# Redesigning a minibinder against a Treponema ASCH domain

The target was an ASCH domain-containing protein from Treponema; the sequence used may be one domain of it. The partner was a 67-residue minibinder. All structures and outcomes here are computed predictions, and no experiment stands behind them.

Target sequence: MTELDEYWNKFISETGRSQDDKCAGDLNFEAKGFVGDEKVALVLGGQKTAFFASWPTFSIDMEPLPVSGELYIVVDRANNPRCVIELESVEIVPFNEVTWEMARQEGEDENLGAWKERQQDALEDEAALVGFEFTPDIKLVFQTFKVVYRG

Starting binder sequence: MFRRRFTIFSSSALSEDFLEQEEKEFIEYYEILSSGELSPEERQIYLIRAFSALRYIINYFRVKARR

The predicted pose of the binder on its target:
């Protein structure tokens, strides 16, 4: 039984959820050094309640899109479980149509311009690694969530 | 179904940490595929994921070679 399985069982036990509730997966917000741990802290502190993923990566990797109600274990850079989140909404949004109201929910930027600069840089790198092209109308998967367990 | 793993690219993905994560995932998926305890559907999903991890690894070095 893995550490993630033990954490999931603890979550179920301590919250009284059904044994039939399933972990949809685990989420790592960043591969780079301590930056991912900062994003986990933003989630736990309540500043980060949403995130964006690229739509083309789901298509190329043949992964189904996430759906509202799915439960994920958030992990840190060392793969330690830190919380469980529940997705509240999932929307497809073109990059060039993202508003500050959406972007500010990620909790990582001071304004829309900063968000766009950071997100475009990340998407261009992802595009090279996955095999798609960045364009200003590239579709993103905008996901909002709530934390349902912090143990 | 069974658990998925995601890395969310909210900043640059061109890092040695990302490469190490993909290498570990490829090995993990290979070990799962070698276990022989998978349904045909499970086997197909892990095969696709193993190839996706390998593609990321190959593309990482292709991008680094250009820079």
């Amino acid at each position: 039984m893995t550490e993630l399985d033990e954490y999931w069982n603890k979550f179920i036990s301590e919250t009284g959820r059904s044994q039939d509730d399933k972990c949809a997966g685990d989420l790592n917000f960043e591969a780079k050094g301590f930056v991912g741990d900062e994003k986990v802290a933003l989630v736990l502190g309540g500043q980060k309640t949403a995130f964006f993923a690229s739509w083309p990566t789901f298509s190329i990797d043949m992964e189904p899109l996430p759906v509202s109600g799915e439960l994920y274990i958030v992990v840190d850079r060392a793969n330690n479980p830190r919380c469980v989140i529940e997705l509240e909404s999932v929307e497809i949004v073109p990059f060039n149509e993202v508003t500050w109201e959406m972007a500010r929910q990620e909790g990582e930027d001071e304004n829309l311009g900063a968000w766009k600069e950071r997100q475009q840089d990340a998407l261009e790198d992802e595009a090279a690694l996955v095999g798609f092209e960045f364009t200003p109308d590239i579709k993103l998967v905008f996901q909002t969530f709530k934390v349902v367990y912090r143990g | 179904m069974f658990r998925r793993r995601f890395t969310i690219f909210s900043s640059s993905a061109l890092s040695e940490d990302f490469l190490e994560q993909e290498e570990k995932e490829f090995i993990e998926y290979y070990e799962i595929l070698s276990s022989g305890e998978l349904s045909p559907e499970e086997r197909q999903i892990y095969l696709i994921r193993a190839f996706s991890a390998l593609r990321y690894i190959i593309n990482y070095f292709r991008v680094k070679a250009r820079r």

The site on the target combined an edge strand, Gly25 to Glu30, with the loop around Met62 to Pro66 and a helical stretch from Arg118 to Val130. It was rich in acidic residues, including Asp5, Asp26, Asp61, Glu63, Glu70 and Asp125, and it had nonpolar patches at Leu27, Phe29, Phe51 and Leu129. The binder laid its first strand, residues 4 to 9, along the target's strand, while its two helices reached the surrounding loops and helix. Each variant below was compared with the parent, meaning the best design so far.

## 1. Ser11Pro + Arg49Trp

This variant left predicted binding about unchanged, and the parent was kept. Binder Ser11, in a loop, had only grazed target Ala122; Pro11 packed against Asp121 and Ala122. On helix 2, Arg49 had formed a salt bridge with target Glu63, which uncharged Trp49 could not replace. The added packing may have offset the lost charge pair, though the two mutations were not separated.

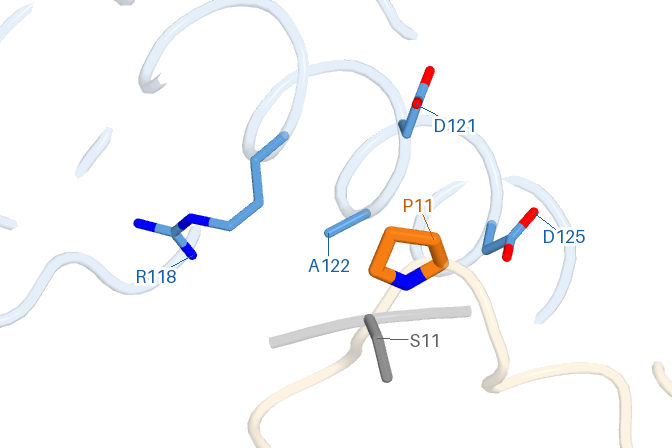
Ser11Pro near target Arg118, Asp121, Ala122 and Asp125, with the old side chain in gray, the new one in orange and the target in blue. Only one of the repeated predictions is pictured each time, with dashes for its possible hydrogen bonds; the text goes by what most predictions agree on, which may be fewer bonds.

## 2. Ile48Lys + Asn59Phe

The pair was computed to be far less favorable than the parent, which stayed in place. Both positions are on helix 2. Ile48 had packed on target Met62, and the Asn59 side chain had hydrogen-bonded to the backbone of Leu129. The model gave no reliable pose for the variant, so new contacts could not be read. One likely factor is that a phenylalanine side chain cannot make the hydrogen bond that asparagine made.

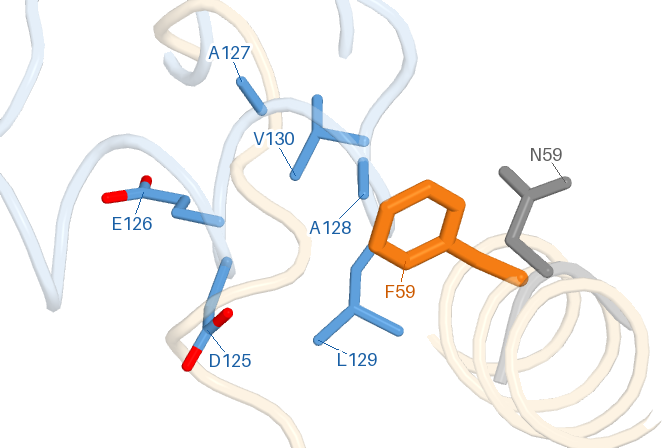
Asn59Phe near target Asp125 to Val130.

## 3. Arg3Tyr + Ile48Met

By the model, this variant was about as likely to bind as the parent, which was retained. Arg3, just before the binder's strand, had paired with target Asp5 and packed on Cys23 and Gly25. Tyr3 instead hydrogen-bonded to Asp26 and its backbone. Met48 still packed on target Met62, as Ile48 had. The new polar contacts plausibly compensated for the lost salt bridge.

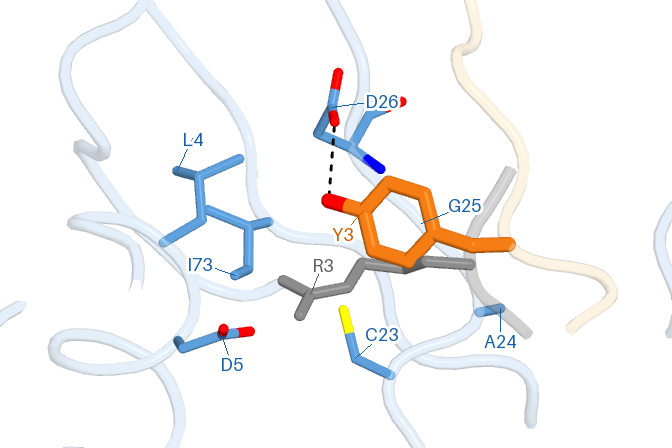
Arg3Tyr near target Leu4, Asp5, Cys23, Ala24, Gly25, Asp26 and Ile73.

## 4. Leu14Tyr + Arg49Gln

Predicted binding was much weaker, so the parent did not change. Leu14, in the loop before helix 1, had packed on target Asp125 and Leu129, while Arg49 had held its salt bridge with Glu63. No trustworthy pose came back. Glutamine has no charge with which to answer Glu63, and tyrosine is bulkier and more polar than leucine; which change mattered more is unknown.

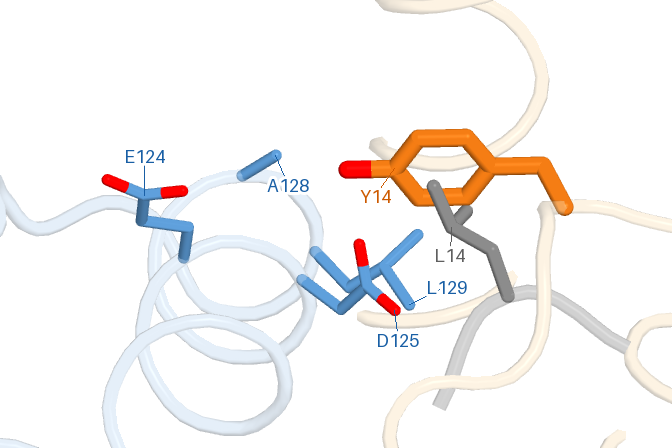
Leu14Tyr near target Glu124, Asp125, Ala128 and Leu129.

## 5. Met1Tyr + Tyr56Pro

This was a far poorer predicted binder, and the parent was kept. Met1 had merely brushed target Lys22. Tyr56, within helix 2, had hydrogen-bonded to Asp61 and packed on Val130. The variant had no dependable pose to compare. Proline is a poor fit inside a helix, so damage to helix 2 is a reasonable suspicion, although the mutations were tested only together.

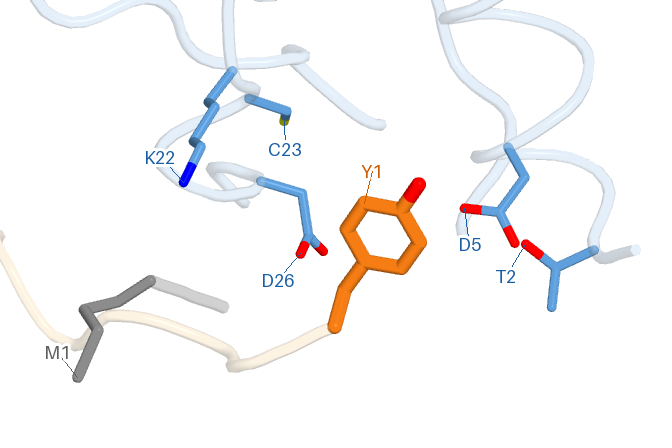
Met1Tyr near target Thr2, Asp5, Lys22, Cys23 and Asp26.

## 6. Asp17Glu + Arg49Leu

Predicted binding was reduced, and the parent stayed. Asp17, on helix 1, had formed a salt bridge with target Arg77 and a hydrogen bond to the backbone of Gly33. Glu17 kept the negative charge on a longer side chain, whereas Leu49 removed the positive charge facing Glu63. The pose was too uncertain to show what remained of either contact, but losing the Arg49 charge probably did not help.

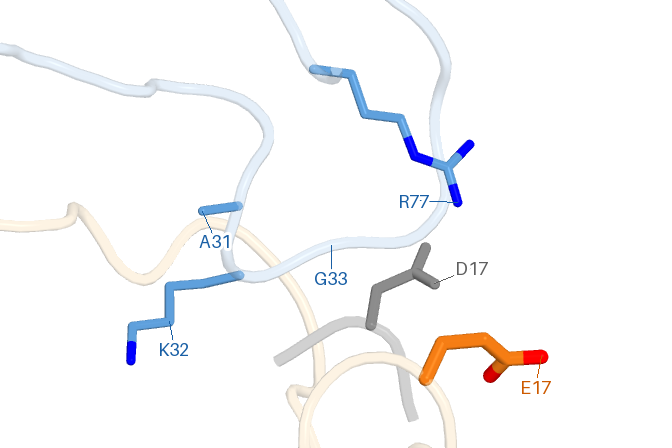
Asp17Glu near target Ala31, Lys32, Gly33 and Arg77.

## 7. Phe6Met + Gln21Arg

This variant was a better predicted binder and became the new parent. In the binder's strand, Met6 kept the backbone pairing with target Asp26 and Asn28. Its side chain still packed on Leu27 and Tyr72, and it exchanged Phe58 for Phe51 and Pro66. On helix 1, Gln21 had hydrogen-bonded to Asn28, while Arg21 formed a salt bridge with Glu30. That pairing of opposite charges may have contributed to the gain.

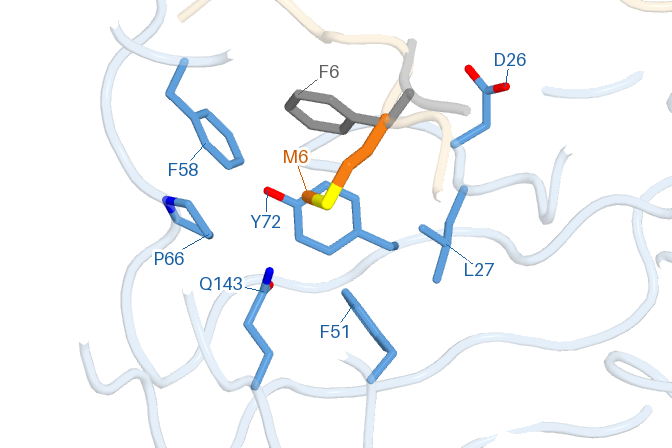
Phe6Met near target Asp26, Leu27, Phe51, Phe58, Pro66, Tyr72 and Gln143.

## 8. Phe9Ala + Ile48Val

Computed to be less favorable than the new parent, this variant was set aside. Phe9, at the end of the binder's strand, had packed on target Glu30, Glu126 and Leu129. Ala9 gave that up for backbone pairing with Phe52 and packing on Ala53. Val48 still packed on Met62. The loss of a large aromatic side chain beside Leu129 is the likelier weakness, but the pair leaves this unproven.

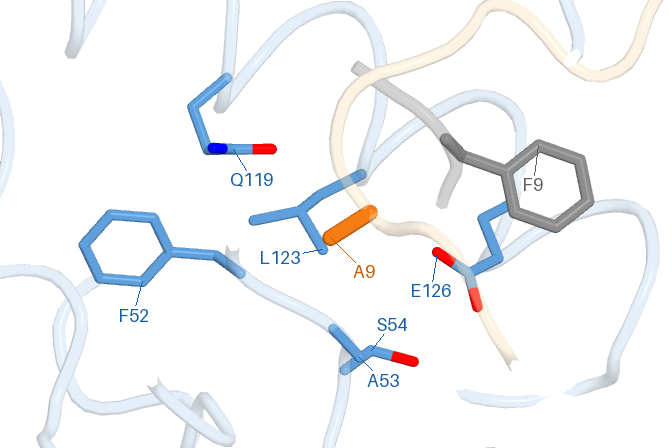
Phe9Ala near target Phe52, Ala53, Ser54, Gln119, Leu123 and Glu126.

## 9. Arg4Asn + Arg49His

The model rated this variant less likely to bind, and the parent stood. Arg4, in the strand, had reached target Glu70 through a salt bridge, and Tyr72 and the backbone of Pro64 through hydrogen bonds. Asn4 kept only the backbone pairing with Ala24 and Asp26. His49 replaced the salt bridge to Glu63 with a hydrogen bond. Asparagine is shorter and uncharged, which fits the loss of the Arg4 contacts.

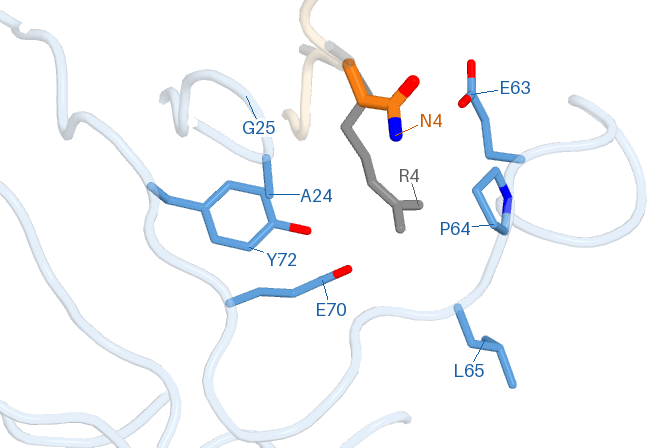
Arg4Asn near target Ala24, Gly25, Glu63, Pro64, Leu65, Glu70 and Tyr72.

## 10. Ser11Phe + Ile48Lys

A poorer predicted binder resulted, and the parent was unchanged. Phe11 made only glancing contact with target Glu30, Lys32, Ala122 and Asp125, little more than Ser11 had. Lys48 stayed packed on Met62 and added a hydrogen bond to its backbone. Elsewhere, Thr7 lost its contacts with Asn28. A large nonpolar side chain with so little to pack on may have been a cost.

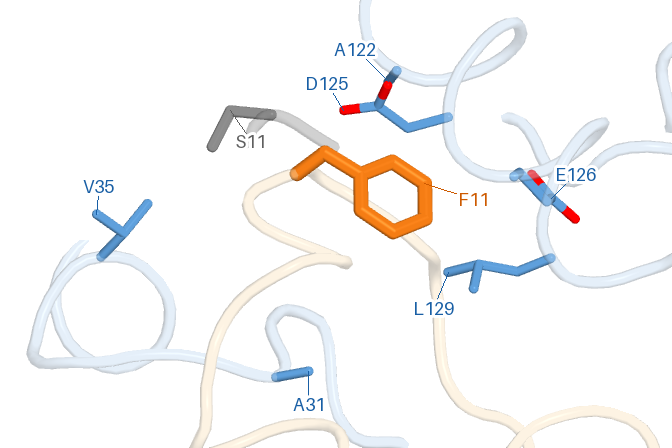
Ser11Phe near target Ala31, Val35, Ala122, Asp125, Glu126 and Leu129.

## 11. Phe18Thr + Tyr56Val

Predicted binding improved, and this variant became the parent. On helix 1, Phe18 had packed on target Glu30 and Leu129, which Thr18 only skimmed. On helix 2, Val56 kept the packing on Leu129 but lost the contact with Val130 and the hydrogen bond to Asp61. Arg4 gained a salt bridge with Glu63, and Asp17 a hydrogen bond to the backbone of Gly33. These distant gains may have helped, but the contacts at the mutated positions do not explain the result.

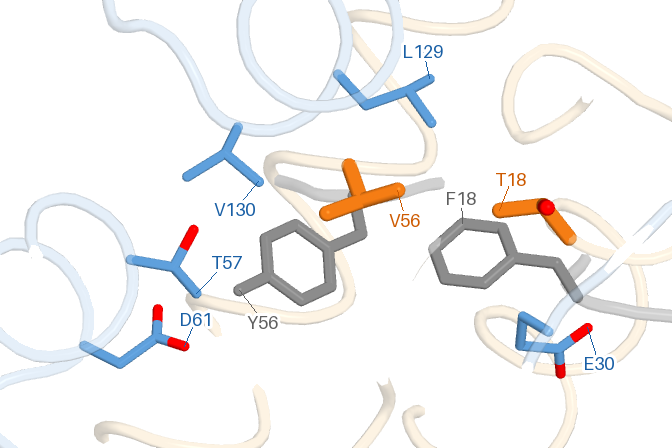
Tyr56Val and Phe18Thr near target Glu30, Thr57, Asp61, Leu129 and Val130.

## 12. Phe2Trp + Ser11Asn

There was no real change in predicted binding, and the parent was carried on. Phe2, in the leading loop, had just touched target Ala24; Trp2 packed on Glu63. Asn11 made only light contacts, several of them with the same helix residues as Ser11. Phe9 gained packing on Leu129 and Val130, while Arg3 lost its packing on Ala24. This mix of small gains and losses is consistent with the flat outcome.

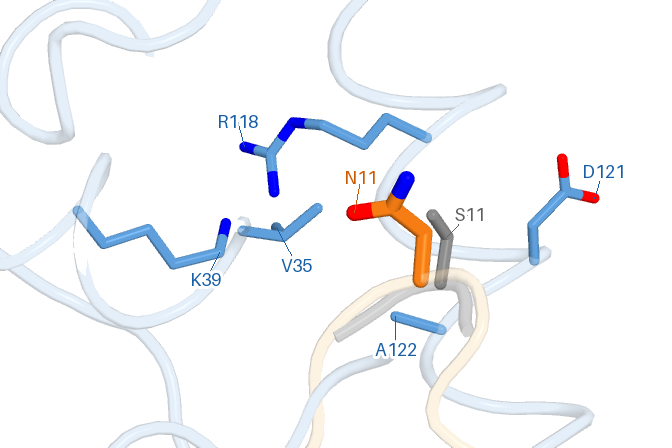
Ser11Asn near target Val35, Lys39, Arg118, Asp121 and Ala122.

## 13. Ser10Trp + Asp17Leu

The result was a far poorer predicted binder, so the parent remained. Ser10 had paired through its backbone with target Glu30, packed on Ala31 and hydrogen-bonded to Lys39; Trp10 packed on Phe29 instead. Leu17 skimmed Ala31 and Gly33, without Asp17's salt bridge to Arg77 or its hydrogen bond to the backbone of Gly33. A nonpolar leucine cannot replace those polar contacts, though Trp10 may have been just as harmful.

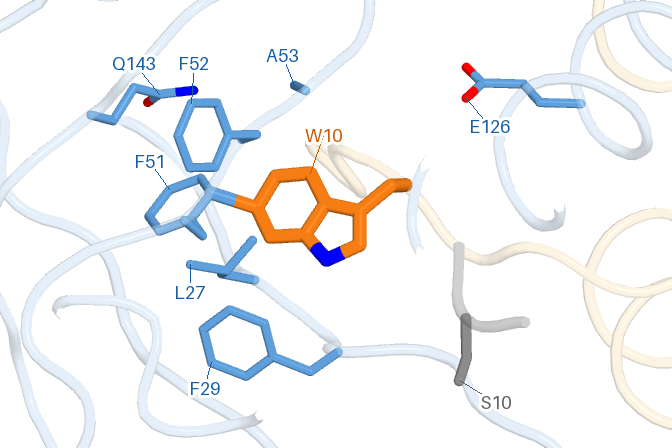
Ser10Trp near target Leu27, Phe29, Phe51, Phe52, Ala53, Glu126 and Gln143.

## 14. Arg55Lys + Tyr60Val

Predicted binding was much weaker, and the parent was kept. Both mutations were on helix 2. Arg55 had lightly touched target Ile60, Leu129 and Val130, while Lys55 packed on Val130 and hydrogen-bonded to its backbone. Val60 still packed on Leu129, as Tyr60 had. The listed contacts do not account for so large a drop.

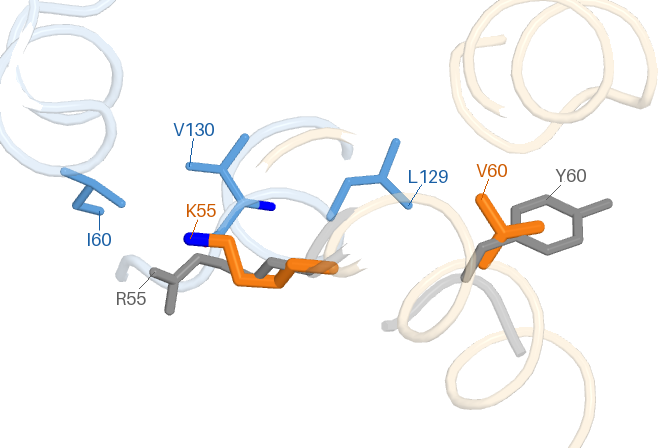
Arg55Lys and Tyr60Val near target Ile60, Leu129 and Val130.

## 15. Ser12Gly + Ser52Ala

This variant was computed to be more favorable and became the parent. Ser12, in the loop before helix 1, had packed on target Lys32; Gly12 instead made a hydrogen bond from its backbone to Asp125. On helix 2, Ala52 packed on Asp61, where Ser52 had hydrogen-bonded. Phe9 also gained packing on Leu129 and Val130. The added nonpolar contact may have outweighed the lost hydrogen bond, but neither mutation was tested alone.

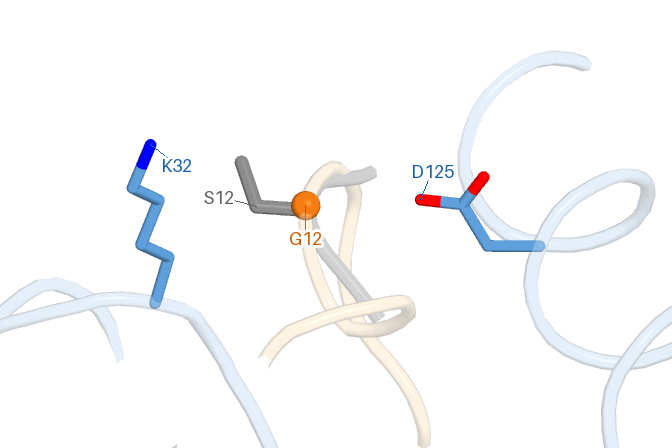
Ser12Gly near target Lys32 and Asp125.

## 16. Arg5Met + Thr7Phe

The model put this variant far below the parent, which was retained. In the strand, Met5 still packed on target Asp26 but lost Arg5's salt bridge. Phe7 packed on Asn28 and Glu30 without Thr7's hydrogen bond to Asn28. Neighboring Met6, Ile8 and Phe9 each lost a packing contact. Replacing polar side chains with nonpolar ones beside these polar target residues probably weakened the fit.

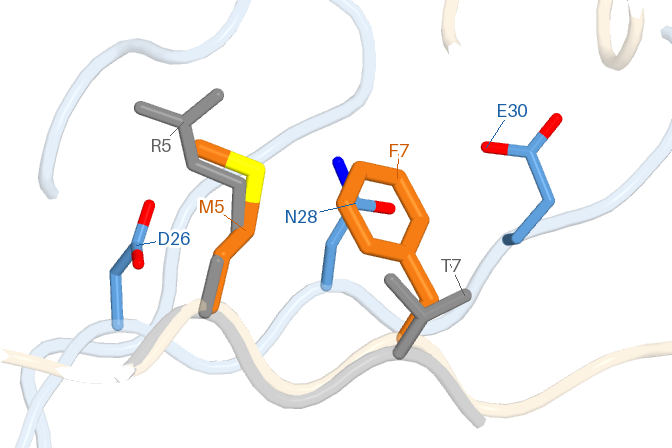
Thr7Phe and Arg5Met near target Asp26, Asn28 and Glu30.

## Final design and what the target wants

The overall best was the parent from variant 15, carrying Phe6Met, Gln21Arg, Phe18Thr, Tyr56Val, Ser12Gly and Ser52Ala. It was predicted to be a far better binder than the starting design.

Final binder sequence: MFRRRMTIFSSGALSEDTLEREEKEFIEYYEILSSGELSPEERQIYLIRAFAALRVIINYFRVKARR

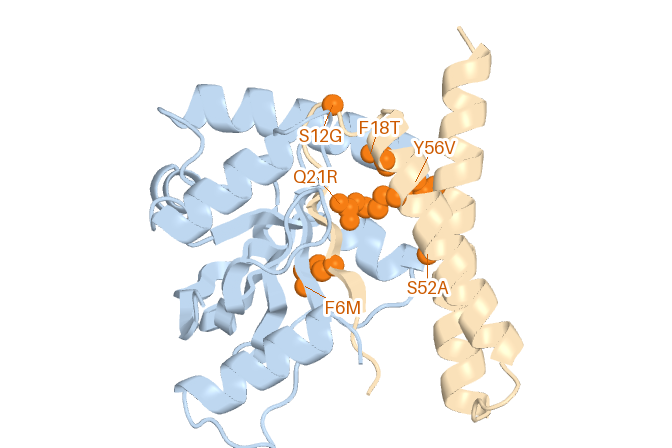
The whole final complex, with the target in pale blue, the binder in pale orange and the side chains that differ from the start as orange spheres.

The predictions favor a binder strand that pairs with target residues Ala24 to Glu30 and carries side chains suited to each neighbor. Arginine at positions 4 and 5 answered the acidic surface, and threonine at 7 met Asn28; variants that replaced these residues were poorer. Position 6 accepted methionine against Leu27, Phe51, Pro66 and Tyr72. Position 9 appears to want a large nonpolar side chain near Leu129.

On the helices, Asp17 suited Arg77 and the backbone of Gly33, and Arg21 suited Glu30. Arg49 suited Glu63, yet tryptophan there was tolerated in one pair, so that salt bridge may not be essential. Position 48 kept its standing with methionine against Met62, while both pairs containing lysine did worse. Leu14 and Asn59 are best kept, on the limited evidence of one pair each. Small residues at 12, 52 and 56 came with gains, and position 11 tolerated proline or asparagine.

The predictions advise against proline within helix 2, bulky aromatics at loop positions 10 and 11, and the loss of charged residues that face opposite charges. Because every variant changed two residues, each of these lessons is a lead to test singly, not a settled rule.